The target was a globin domain-containing protein from Marchantiales.

Target sequence: MAASTFTKEQSQLVIESWQMVKKDSATHSVTFFAKIFEIAPGAKALFSFLKDSDIPFDKNPKLKAHALTVFRLTGDSACMLGEKGAIDALHPKLKELGKKHVGYGVIAAHFDVVKAALLSTIESLLPEDWPAEKKVATCGAWSQAYDELAGVMINEMQAIRDAEKAPAAEEAPEAPAAESKALP

Starting nanobody, numbered sequentially along the chain: ELQLVESGGGLVQAGGSLTVSCAASGFTVSDFNMGWSRQAPGKERELVAAINIWGSTYYADTVKGRFTISRDNAKNTLYLQMNSLKPEDTAMYYCAILFFRGGYGSGLDDAYWGQGTQVTVSG

All structures and binding outcomes described here were computed, not measured.

## Variant 1: R101H

The predicted call on R101H was sharply reduced binding. In the starting binder, this CDR3 arginine hydrogen-bonded to the backbone of target S124 and L126 and rested against E128, although it lay near the like-charged K135. With histidine, which is shorter and mostly neutral, the complex could not be modelled reliably. The starting design remained the current lead.

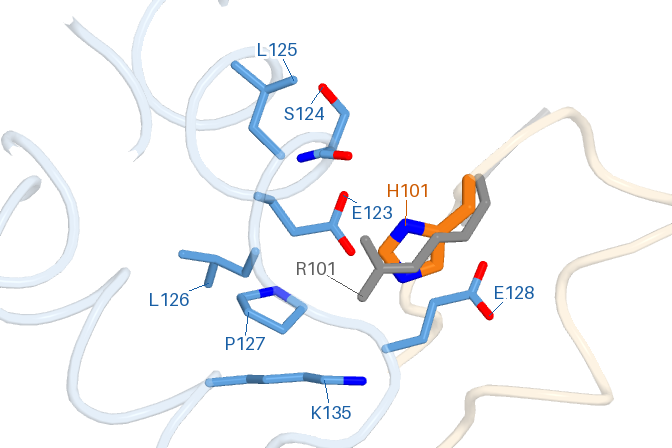
R101H near target residues E123 to E128 and K135, with the old side chain gray, the new one orange and the target blue. Each close-up shows one of several predicted models, with close polar atoms joined by dashes; some don't hold up in repeat predictions, and the text doesn't count them.

## Variant 2: D110N

Under D110N, predicted affinity moved upward. The CDR3 aspartate had formed a salt bridge with target K135, whereas asparagine only grazed K135 and E128. Binder F99 also lost contact with target V136, and binder F100 lost its backbone hydrogen bond to target E123. These losses did not explain the gain, though removing a negative charge near target E128 may have helped. This variant became the current lead.

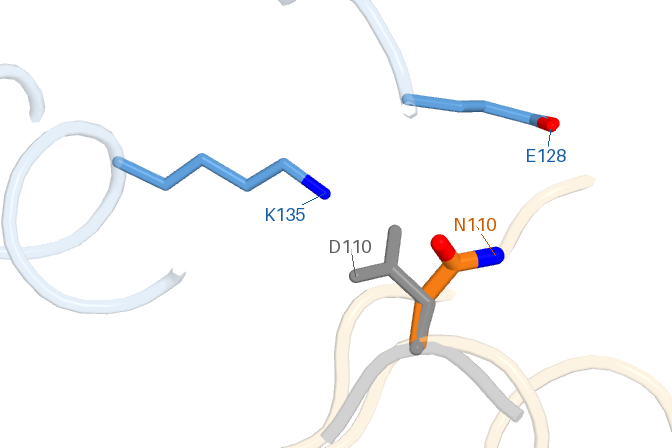
D110N beside target E128 and K135.

## Variant 3: F100R

Introducing F100R into CDR3 left predicted affinity about the same. Phenylalanine had only brushed target E123, while arginine made a backbone hydrogen bond to it and leaned on S124. Elsewhere, binder F99 regained target V136 as binder I97 lost it, and binder R101 drew away from target L126 and K135. Gains and losses may have cancelled, and the replacement was not kept.

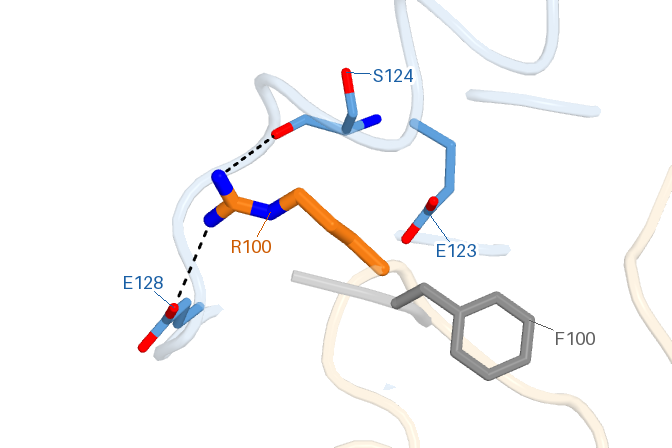
F100R with target E123, S124 and E128.

## Variant 4: D31E and R101I

For the variant combining D31E and R101I, predicted binding was far weaker than the current lead's. D31 in CDR1 had formed a salt bridge with target K115, touched L119 and hydrogen-bonded to S143. The contacts of binder R101 had included salt bridges with target E123 and E128. No dependable binding arrangement emerged, so the pair was dropped, with neither replacement separately to blame.

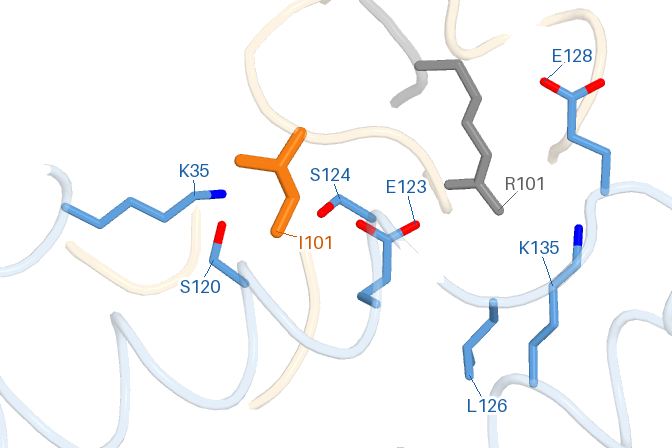
R101I laid onto the earlier design's pose, with target residues including E123, S124, L126 and E128.

## Variant 5: Y58K and Y104F

For Y58K in CDR2 together with Y104F in CDR3, the prediction was enhanced binding. Neither position touched the target consistently, before or after. Binder F99 picked up target V136 as binder I97 released it, and binder R101 lost its hydrogen bond to target L126 and its packing against E128. These shifts offered no clear explanation, and both replacements entered the current lead without either being tested alone.

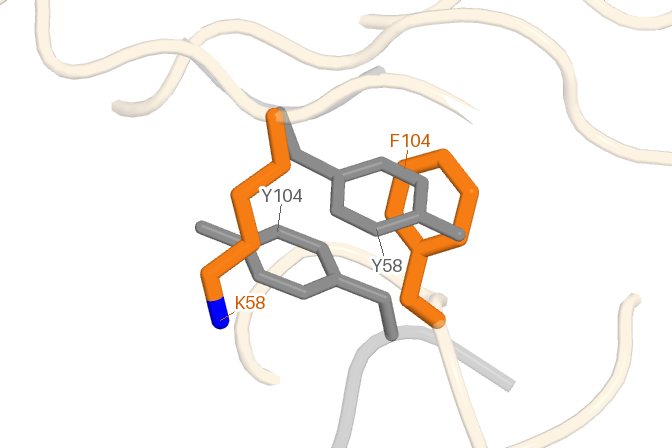
Y58K and Y104F, with no target residue close enough to draw.

## Variant 6: F32M

With F32M, modelled affinity rose. Methionine at this CDR1 position lay against target V136 and C139, as phenylalanine had, and binder I97 recovered its contact with V136. A flexible side chain may have suited this nonpolar patch better than a rigid ring, letting nearby residues settle. The current lead now included M32.

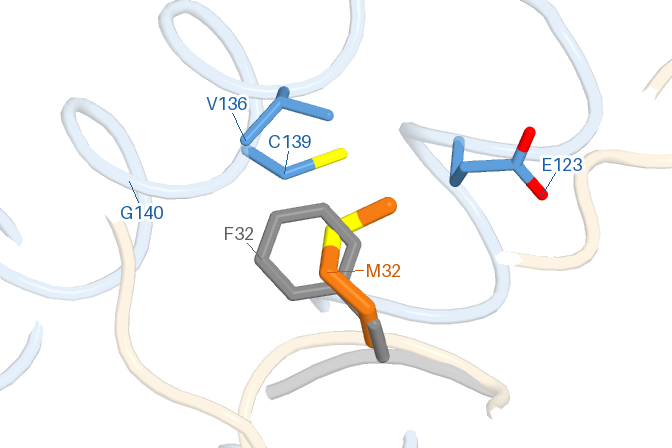
F32M among target E123, V136, C139 and G140.

## Variant 7: F99N

Introducing F99N greatly lowered predicted affinity. The CDR3 phenylalanine had spanned target E123, A132, K135 and V136, and with asparagine the binder could not be placed with confidence. A small polar amide probably could not substitute for that broad nonpolar surface, and F99 stayed.

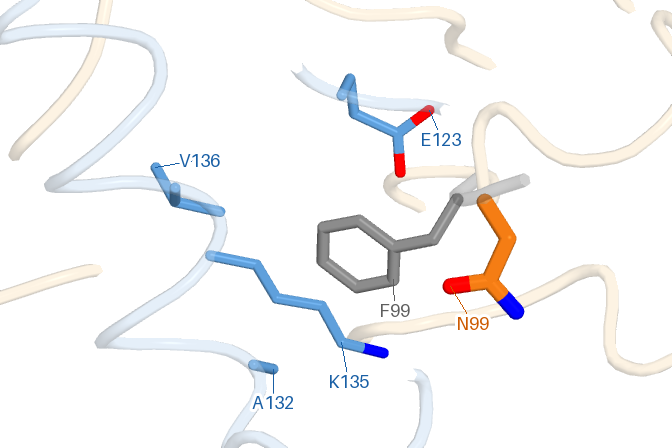
F99N laid onto the earlier design's pose, with target E123, A132, K135 and V136.

## Variant 8: I53L

The I53L variant was predicted to bind on par with the current lead. Isoleucine in CDR2 had covered target A116, L119 and S120 along a helix, and leucine reached A116 and L119. Preserving size and nonpolar character seemed sufficient, but the replacement was not adopted.

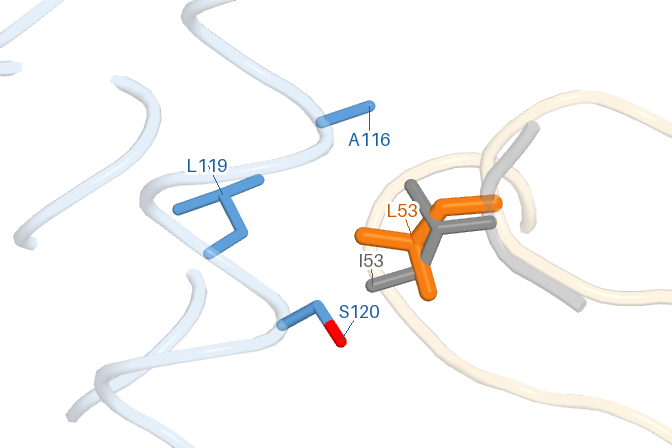
I53L facing target A116, L119 and S120.

## Variant 9: F100R

Tried again on the updated lead, F100R was predicted to do little to binding. By now binder F100 already made the backbone hydrogen bond to target E123. Arginine preserved it and exchanged contact with target S124 for packing and a salt bridge with E128. An exposed charge pair may barely repay the cost of shedding water, and F100 was retained.

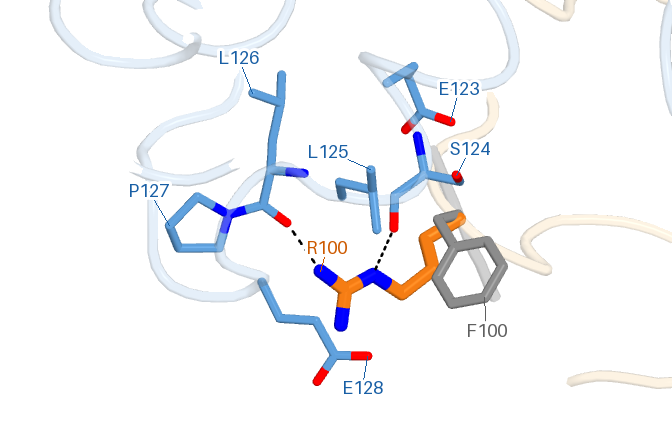
F100R alongside target residues E123 to E128.

## Variant 10: N110L

Under N110L, computed affinity moved downward. Asparagine in the current lead hydrogen-bonded to target K135, while leucine found no lasting contact. Together with D110N, this suggested that the position preferred a side chain that was neutral yet polar. N110 stayed.

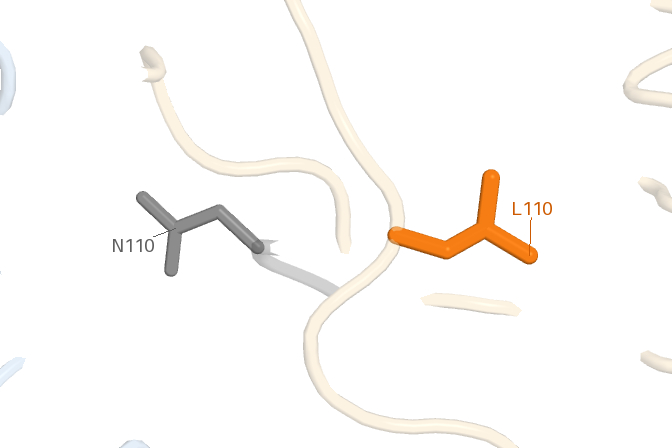
N110L with the old binder laid onto the new pose and no target residue close enough to draw.

## Variant 11: F99L

Placing F99L in the binder lowered its predicted affinity. Leucine still met target E123, A132 and K135 but missed V136, and binder N110 lost its hydrogen bond to K135. The penalty was milder than with asparagine, suggesting that nonpolar character helped but the ring's reach also mattered. The current lead kept F99.

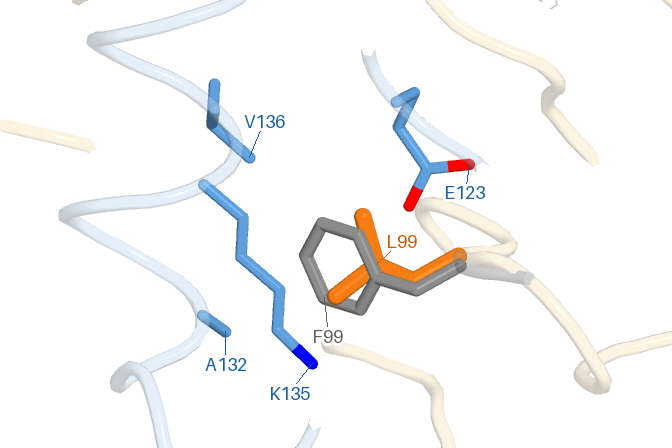
F99L with target E123, A132, K135 and V136.

## Variant 12: D31S

Predicted binding of the D31S variant was much weaker than that of the current lead. Aspartate no longer had a salt bridge with target K115, but it still lay against L119 and hydrogen-bonded to S143. Serine only skimmed target L119 and C139, perhaps being too short to reach S143, and was not kept.

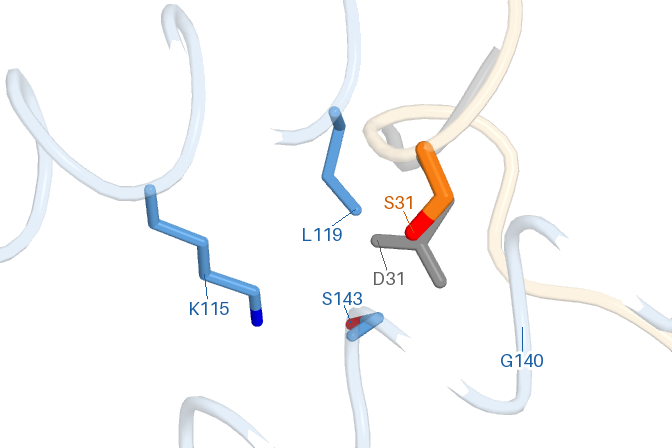
D31S near target K115, L119, G140 and S143.

## Variant 13: I53A

The prediction for I53A was reduced binding. Alanine gave up the packing against target A116, L119 and S120, and binder M32 lost contact with target V136. Since leucine had been tolerated, this site appeared to need nonpolar bulk more than a particular branching pattern. I53 remained.

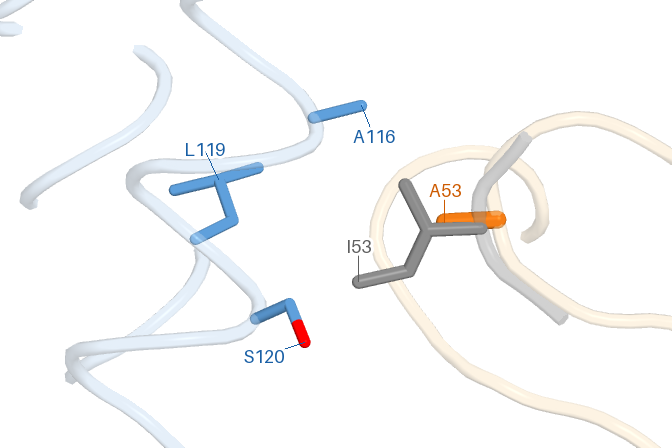
I53A opposite target A116, L119 and S120.

## Variant 14: R101K

Under R101K, expected affinity hardly moved. Arginine in the current lead formed a salt bridge with target E128, and lysine reproduced it. Set beside the earlier histidine result, this pointed to a long, positively charged side chain as the important feature. The current lead was unchanged.

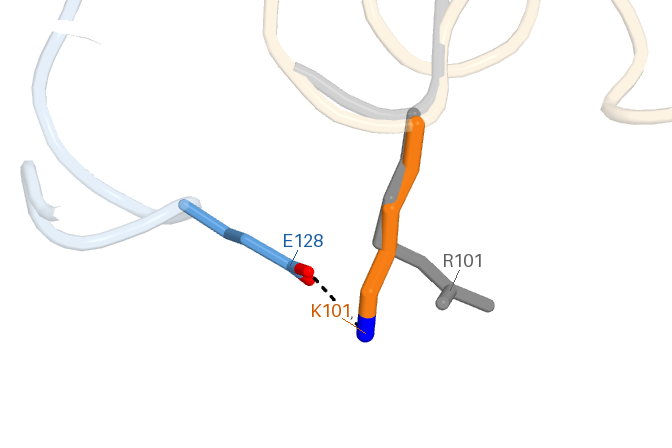
R101K beside target E128.

## Variant 15: D31G

Introducing D31G lowered modelled affinity. Glycine lost the hydrogen bond to target S143 and kept only a faint contact with L119, again suggesting a role for the aspartate side chain. The contacts did not reveal why glycine cost less than serine. D31 was retained.

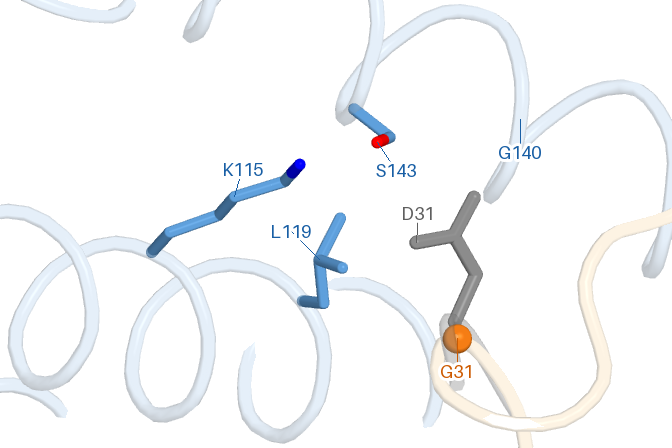
D31G near target K115, L119, G140 and S143.

## Variant 16: Y112F

The Y112F variant roughly matched the current lead in predicted binding. Either ring at this CDR3 position rested on target A132, so the tyrosine hydroxyl appeared dispensable. The replacement was not carried forward.

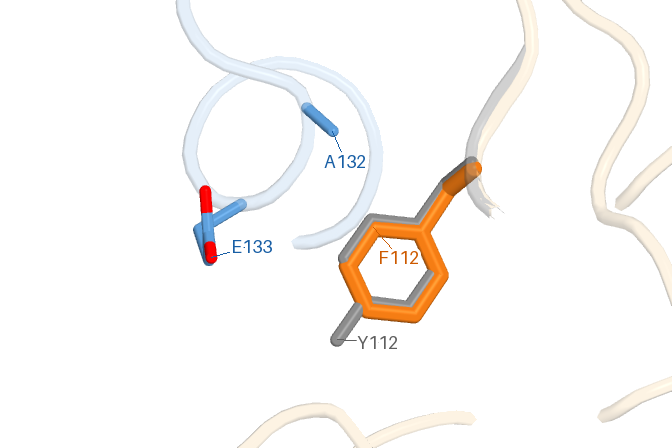
Y112F with target A132 and E133.

## The final design

Variant 6 was the best overall, carrying F32M, Y58K, Y104F and D110N. It was predicted to bind far better than the starting design, with a confidently modelled interface.

Final sequence: ELQLVESGGGLVQAGGSLTVSCAASGFTVSDMNMGWSRQAPGKERELVAAINIWGSTKYADTVKGRFTISRDNAKNTLYLQMNSLKPEDTAMYYCAILFFRGGFGSGLDNAYWGQGTQVTVSG

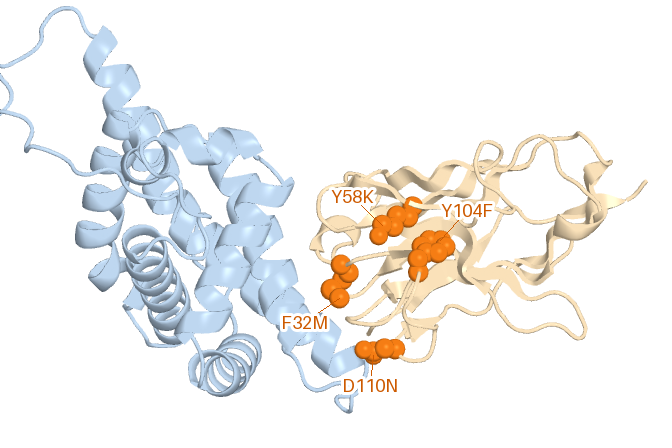
The final complex, with the target pale blue, the binder pale orange and side chains that differ from the start as orange spheres.

## What this target wanted from a binder

The predictions favored nonpolar coverage of the target's helices. Around target V136, that meant phenylalanine at binder position 99 and methionine at 32, supported by binder L2, F27 and I97, which were never varied. Near target A116, it meant isoleucine or leucine at binder position 53, beside the untested W54. Either tyrosine or phenylalanine at binder position 112 served against target A132.

Among the binder's polar positions, the predictions favored aspartate at 31 for target S143, arginine or lysine at 101 for target E128, and neutral asparagine at 110 for target K135. Position 100 bonded to target E123 through backbone and accepted phenylalanine or arginine. Binder K58 and F104 were favored as a pair despite lacking stable target contacts.

The predictions disfavored shrinking binder residues 31, 53 or 99, placing histidine at 101, or placing leucine at 110. A salt bridge alone did not guarantee better predicted binding, as both D110 and R100 showed.